The target is the TNase-like domain of Staphylococcal nuclease domain-containing protein 1 from Drosophila melanogaster.

Target sequence: NPVKAIIEHVRDGSTVRAFLLPDFHYITLMISGIRCPGVKLDADGKPDLSVKVPFADEARYYVETRLLQRDVEIRLESVNNSNFIGTILYPKGNIAESLLREGLAKCVDWSMAVMKTGTDKLRAAERFAKEKRLRQWQD

Starting nanobody, numbered sequentially along the chain: QVQLQESGGGLVQAGGSLRLSCTTSGFTGLLEVNSWFRQAPGEEREFVGAIIWTLGLTDYADSVKGRFTISRDNAKNTFYLQMNSLKTEDTAVYYCAKSNRYRGRLSEDNYDYWGQGTQVTVSS

The two are predicted to dock like this:
């Protein structure tokens, strides 16, 4: 069952920090089924701002403007060490589907494998972006 | 106050089965983690398996995958370790452990509350 949550911080388009309600457990969540372009890390694990990753800032901004500091529902689907993997549900549905339809994310097979439902919708959204040659699919 | 109490240990022949129980008292939270560890004579305590109960997410040590299963009965505040196809190397003192919040599953340091242990001996 989904749990209510508040998105506190958006690390990149496919990774957020959230408080799970009602207990306010603070977690890192990777969005199930997808990967957005992200910031490259240096040898110390810190952002390497000298490397520009196409669409990384736009993907992060897309998620920030729609999810940051808002009440959402999260379906937790897996955990890998200290990071949870899950689906974020907001008023327009699954944020992963929204990102895929815009060309701001790509499907990731291992991550889709942890999802119990909804993988077909993700693949359809990705196909839509490919056919329209949106963002990451420009050529 | 959280108290944990194991039961169900004993002597069993290789190939046999045994079910351990751990009765807990205290609050159950959204991200409560329940786990089993074991310690053979002369060895360090090692992870056996864990469950994040409300999410149904389980993880097991490679040495027990497919043979051991963790389950929970919320009505009885009890979680279990079902051990099948037991081997002599499974001989150890088994401990149950609990944390009311998630910090990881594999390390002893992830758990705040521990039972006293129950002996499992697997004879050939």
């Amino acid at each position: 069952n989904p749990v209510k949550a508040i998105i506190e911080h958006v690390r990149d388009g496919s990774t957020v920090r959230a408080f799970l309600l009602p207990d306010f457990h603070y977690i890192t969540l990777m969005i199930s089924g997808i990967r957005c372009p992200g910031v490259k890390l240096d040898a110390d694990g810190k952002p390497d701002l000298s490397v520009k990753v196409p669409f990384a800032d736009e993907a992060r901004y897309y998620v920030e403007t729609r999810l940051l500091q808002r009440d959402v529902e999260i379906r937790l689907e897996s955990v890998n060490n200290s990071n949870f993997i899950g689906t974020i549900l907001y008023p327009k549905g699954n944020i992963a589907e929204s990102l895929l339809r815009e060309g701001l994310a790509k499907c990731v097979d291992w991550s889709m494998a942890v999802m119990k439902t909804g993988t077909d919708k993700l693949r359809a959204a990705e196909r839509f972006a490919k056919e329209k040659r949106l963002r990451q699919w420009q050529d | 106050q959280v108290q944990l109490q194991e039961s169900g240990g004993g002597l069993v022949q290789a190939g046999g089965s045994l079910r351990l129980s751990c009765t807990t008292s205290g609050f159950t939270g959204l991200l409560e983690v329940n786990s089993w560890f074991r310690q053979a004579p002369g060895e360090e305590r090692e992870f056996v398996g864990a469950i994040i109960w409300t999410l149904g997410l389980t993880d097991y040590a490679d040495s027990v995958k497919g043979r051991f299963t963790i389950s929970r009965d919320n009505a009885k505040n009890t979680f279990y370790l079902q051990m099948n196809s037991l081997k002599t190397e499974d001989t150890a003192v088994y401990y149950c452990a609990k944390s009311n919040r998630y910090r990881g599953r594999l390390s002893e340091d992830n758990y705040d509350y521990w039972g006293q242990g129950t002996q499992v001996t697997v004879s050939s």

All structures and binding outcomes here are computed predictions, not measurements.

Is Y102W/R105D/D109E, in the starting nanobody's CDR3, deleterious to binding of the target?

Prediction: No, it is highly advantageous. The starting design has no reliable placement on the target, but now Trp102 rests against target Val79, Ser82 and Phe84, and Asp105 also meets Ser82. Glu109 makes no lasting contact. The broad indole plausibly suits the hydrophobic valine and phenylalanine, though the three swaps share the credit. This design becomes the template, the best so far, on which further swaps are made.

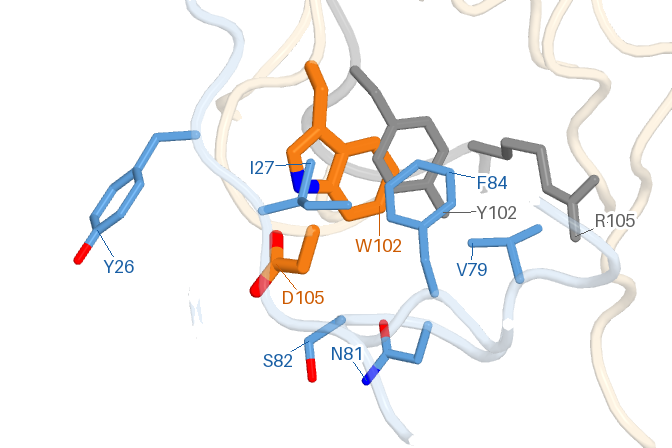
Y102W and R105D near target Val79, Ser82 and Phe84, with old side chains gray, new ones orange and target residues blue. Throughout, dashed lines are the polar contacts of just the one model drawn; the description keeps to bonds found in a majority of the models.

Relative to the template, would T54K/W102Y/D105K/L106F be expected to raise or lower binding?

Prediction: Lower it, most likely. Tyr102 hydrogen-bonds to the backbone of target Ser82, as does the binder's Asp59, but it lacks tryptophan's contact with target Val79. Lys105 and Phe106 only graze Ser82, and Leu106's contact with target Asn81 is gone. Position 54, in CDR2, stays out of contact, so looser CDR3 packing seems the likelier cause.

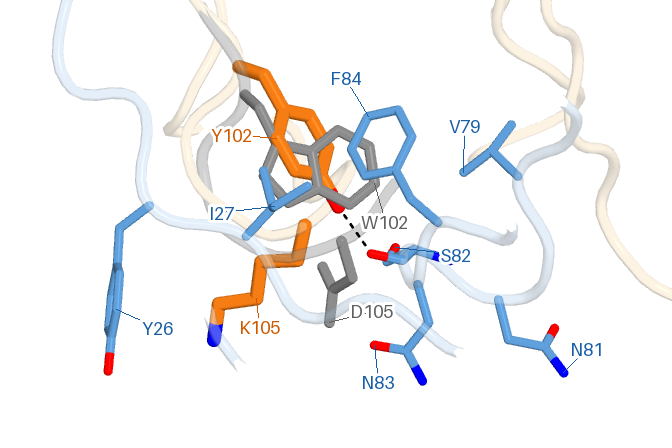
W102Y and D105K beside target Val79, Asn81, Ser82 and Phe84.

Assume L57V is introduced in CDR2. Is binding predicted to drop?

Prediction: Yes, sharply. Leu57 lies against target Glu77, Ser78 and Phe84, all in strands, and with valine no convincing complex forms. The shorter, beta-branched side chain may be unable to reach across this surface.

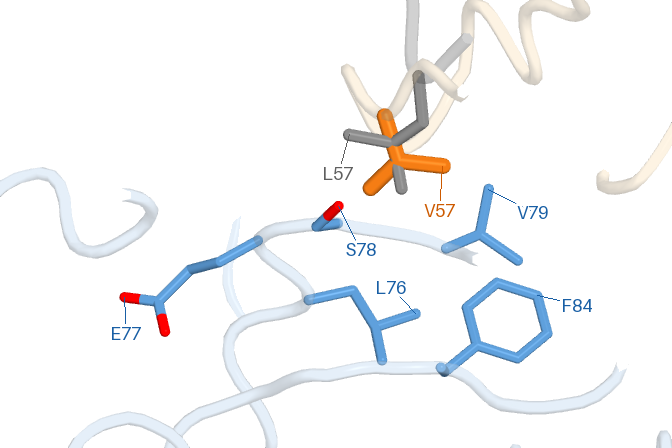
L57V with target Glu77, Ser78 and Phe84.

Is W102Y/D105P/L106Y deleterious to binding?

Prediction: Yes, severely. The template's residues here touch target Val79, Asn81, Ser82 and Phe84, whereas the variant cannot be placed with confidence. A smaller ring at 102 or a proline constraining CDR3 could be responsible, but this step cannot separate the swaps.

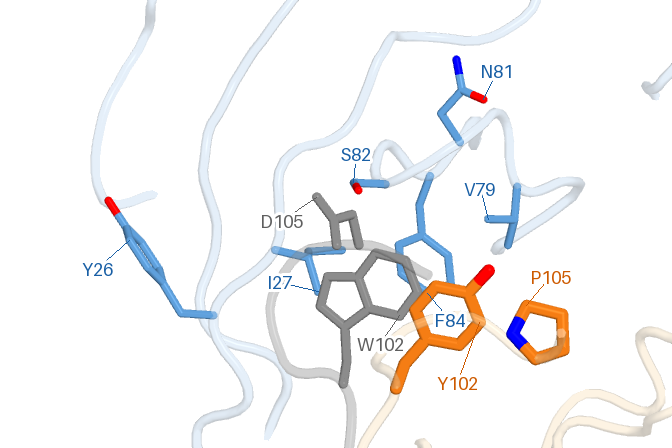
W102Y and D105P near target Val79, Ser82 and Phe84.

Would the CDR2 swaps I52F/L57F/D59I be expected to raise or lower binding?

Prediction: Neither; binding likely stays about the same. Phe52 covers target Val79 and Phe84 as isoleucine does, and Phe57 adds target Leu76 and Val79 to leucine's partners. Ile59 also meets Val79, but gives up aspartate's contact with target Asn80 and its hydrogen bond to the Asn81 backbone. The binder's Asp105 also leaves target Ser82. Added hydrophobic contact may offset lost polar contact, and the template is kept.

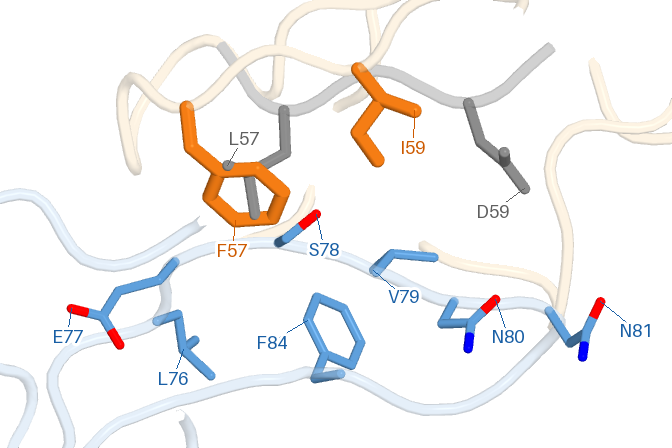
L57F and D59I along target Leu76 to Asn81, with Phe84.

Assume L57Y is introduced alone. Is binding predicted to drop?

Prediction: Yes, steeply. Leucine's fit against target Glu77, Ser78 and Phe84 gives way to a complex with no dependable arrangement. Since phenylalanine is tolerated in the previous step, the cost may lie in burying tyrosine's hydroxyl, although the accompanying swaps there may have helped a ring fit.

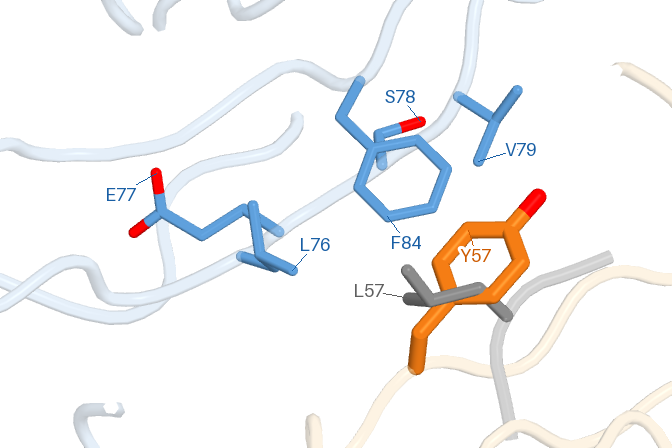
L57Y with target Leu76, Glu77, Ser78 and Phe84.

Is G29N/S99A/N100L/S107A deleterious to binding of the target?

Prediction: No, it is advantageous. In CDR1, Asn29 leans on target His25, where glycine has no steady partner. The three CDR3 positions make no lasting contact before or after, and Trp102 slips off target Val79. The gain could come from the new contact or from a change in loop shape. All four swaps enter the template.

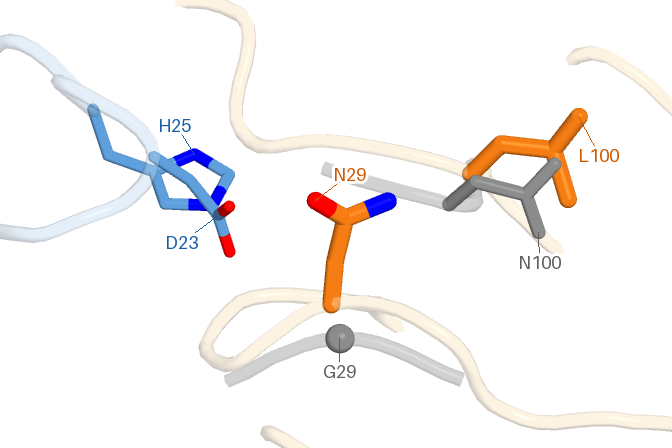
G29N and N100L, shown with target Asp23 and His25.

Relative to this template, would N29F/D105N be expected to raise or lower binding?

Prediction: Lower it, most likely. Phe29 merely brushes target Asp23 and His25, whereas asparagine sits against His25. Yet Asn105 adds target Asn81 to its Ser82 contact, Leu106's backbone hydrogen-bonds with that same Asn81, and Trp102 regains target Val79. A bulky nonpolar ring may suit the polar patch facing 29 poorly, but the contacts alone do not explain the decline.

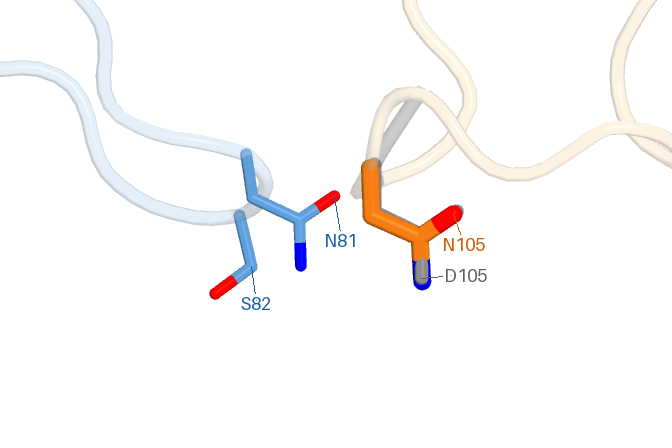
D105N beside target Asn81 and Ser82.

Assume T54K is introduced by itself. Is binding predicted to drop?

Prediction: No, it is predicted to rise slightly. Neither threonine nor lysine holds a contact with the target, and the binder's Asn29 loosens from target His25, so the interface offers no clear reason. Lys54 is carried forward.

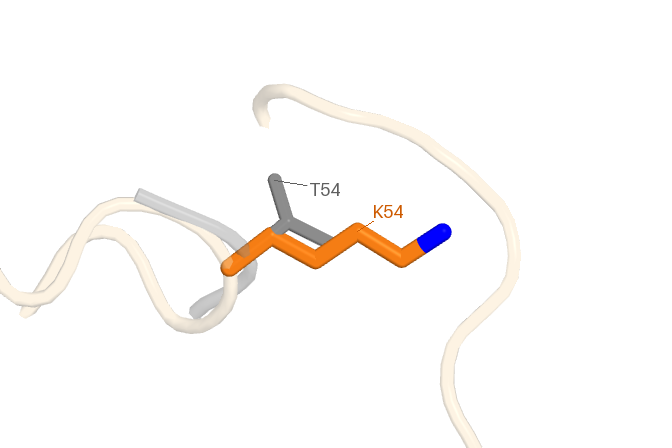
T54K, with no target residue near enough to draw.

Is N29F/R103S/L106Y/A107G deleterious to binding?

Prediction: Yes, strongly. Phe29 settles on target Asp23, which Asn29 only skims. Leu30 gains target Leu20 and a backbone hydrogen bond to Asp23, and Ile52 gains target Val79. In CDR3, however, Tyr106 trades leucine's packing and backbone hydrogen bond with target Asn81 for contact with Ser82, and Asp105 loses both of those residues. Positions 103 and 107 remain without steady partners, though glycine may make the loop floppier. The gains apparently cannot make up for a disturbed CDR3.

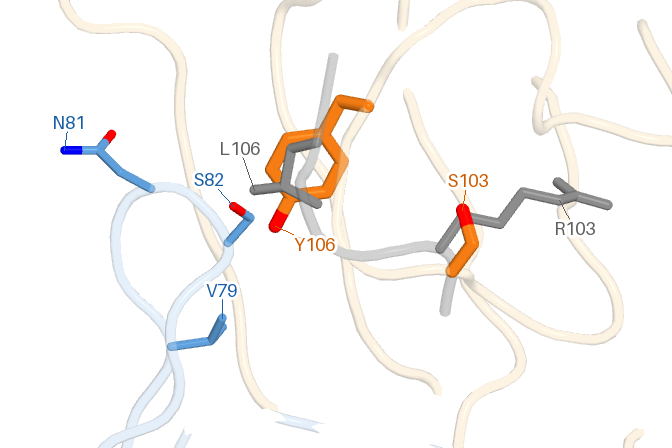
L106Y and R103S, shown with target Val79, Asn81 and Ser82.

Would D105N/L106Y be expected to raise or lower binding relative to the template?

Prediction: Raise it, most likely. Tyr106 again exchanges target Asn81 for Ser82, and Asn105 keeps only a faint touch on Ser82, where aspartate meets both. This time Asp59 gains target Val79 and a hydrogen bond to the Ser82 backbone, while framework Lys65 hydrogen-bonds to target Asn80. The pair may let neighboring binder residues seat better. Both swaps join the template, although each appears earlier in a losing combination, a reminder that a group's outcome need not hold for its members.

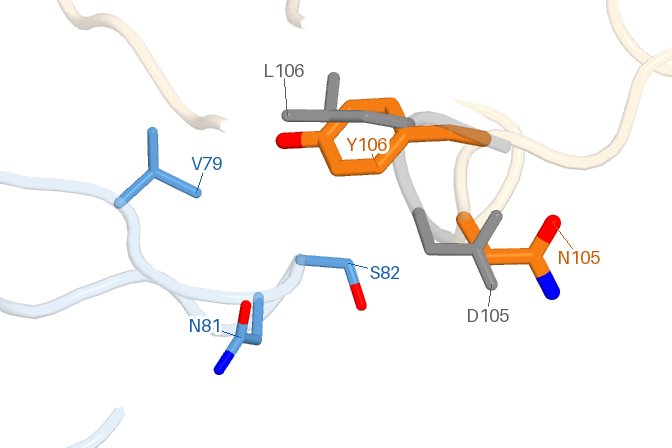
L106Y and D105N near target Val79, Asn81 and Ser82.

Assume L30F/L31H/D59Y is introduced. Is binding predicted to drop?

Prediction: Yes, by a wide margin, and no trustworthy binding mode remains. In the template's CDR1, Leu30 touches target Val3, and Leu31 nestles among target Leu20, His25 and Phe84. Asp59 hydrogen-bonds to the backbone of target Asn81 and Ser82. Histidine may be too polar for its largely hydrophobic site, and rings at 30 and 59 may crowd theirs; any of these could contribute.

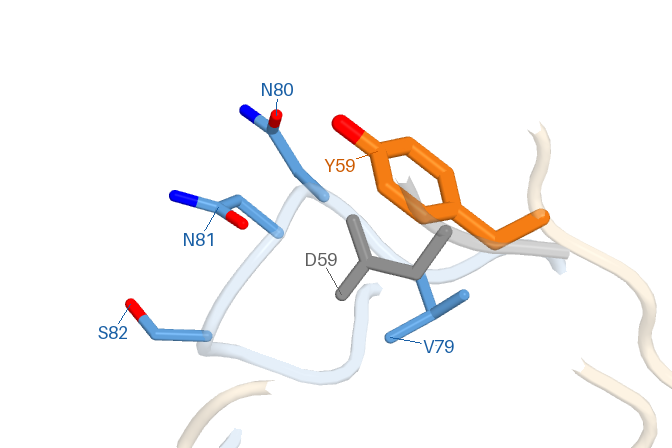
D59Y facing target Val79, Asn80, Asn81 and Ser82.

Is D59N/Y106V deleterious to binding of the target?

Prediction: Yes, deleterious. Asn59 still lies against target Val79 and Asn80, but hydrogen-bonds to Asn81 and the Asn80 backbone in place of the Asn81 and Ser82 backbone. Val106 shifts from target Ser82 to Asn81, bonding backbone to backbone, and Lys65 loses its bond to target Asn80. New contacts from the binder's Leu57, Arg101 and Trp102 do not rescue the design. A carboxylate may suit this loop's backbone better than an amide, or the tyrosine ring may be missed.

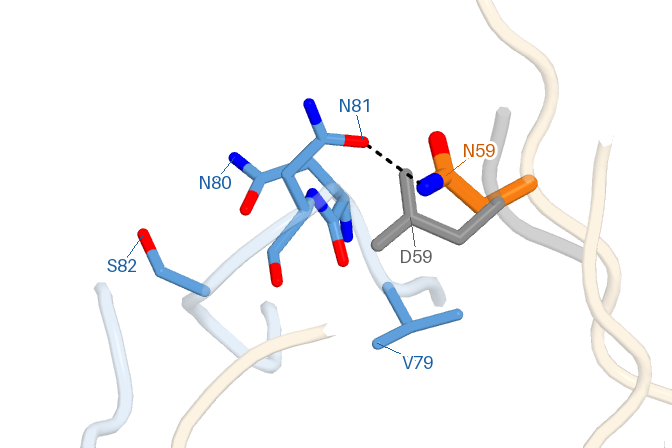
D59N facing target Val79, Asn80, Asn81 and Ser82.

Would L100N/W102Y/N105R/A107S be expected to raise or lower binding?

Prediction: Lower it greatly. The template's Trp102 hydrogen-bonds to the backbone of target Tyr26 and lies against Ile27, Ser82 and Phe84. Tyr102 keeps only Phe84, turning to target Val79 and the Asn81 backbone. Arg105 loses asparagine's light touch on target Ser82, and positions 100 and 107 stay out of contact. The nanobody shifts: Leu30 takes over target Leu20 from Leu31, Leu57 takes over target Phe84, and Asp59 leaves target Val79. Losing the indole is a plausible cause, though it is not isolated here.

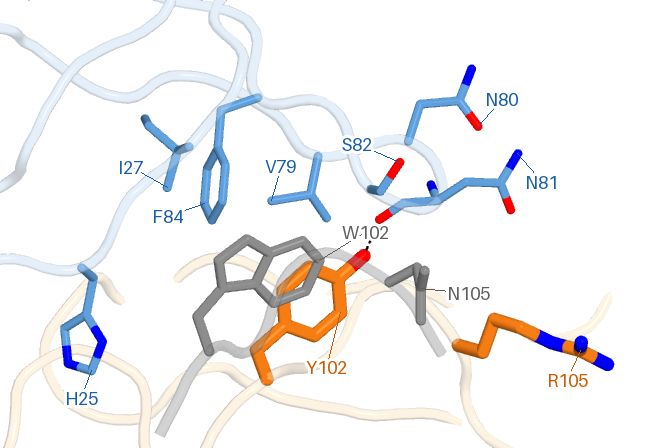
W102Y and N105R, shown with target Ile27, Val79, Asn81, Ser82 and Phe84.

The best design overall is the template produced by the D105N/L106Y step. It differs from the start by G29N/T54K/S99A/N100L/Y102W/R105N/L106Y/S107A/D109E and is predicted to bind far better, with a confidently modelled interface.

Final sequence: QVQLQESGGGLVQAGGSLRLSCTTSGFTNLLEVNSWFRQAPGEEREFVGAIIWKLGLTDYADSVKGRFTISRDNAKNTFYLQMNSLKTEDTAVYYCAKALRWRGNYAEENYDYWGQGTQVTVSS

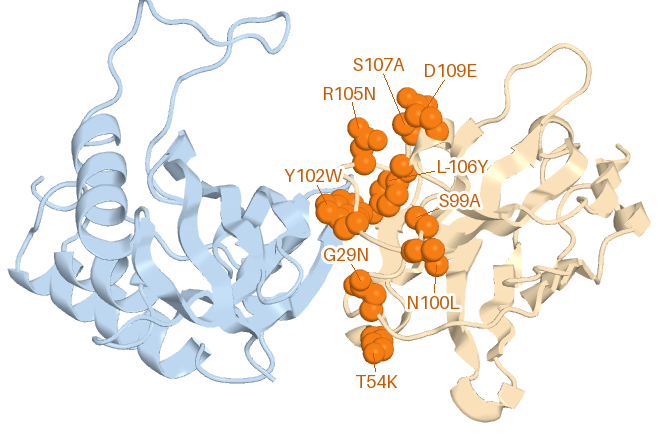
The final complex, with the target pale blue, the binder pale orange and side chains that differ from the start as orange spheres.

The predictions favor a binder that covers the target's hydrophobic strand surface around Phe84 and offers hydrogen bonds to the stretch from Asn80 to Ser82. On the binder, that means tryptophan at 102, leucines at 30, 31, 55 and 57, and a hydrophobic residue at 52. Around these, the favored design sets Asp59, Lys65 and Tyr106 against that polar stretch, with Asn29 and Arg101 beside target His25.

The clearest things to avoid are valine and tyrosine at binder position 57, each predicted to be very damaging alone. Tyrosine at 102 and phenylalanine at 29 lose whenever they are introduced, and histidine at 31 and tyrosine or asparagine at 59 also appear in losing designs, but always alongside other swaps, so those warnings are less certain.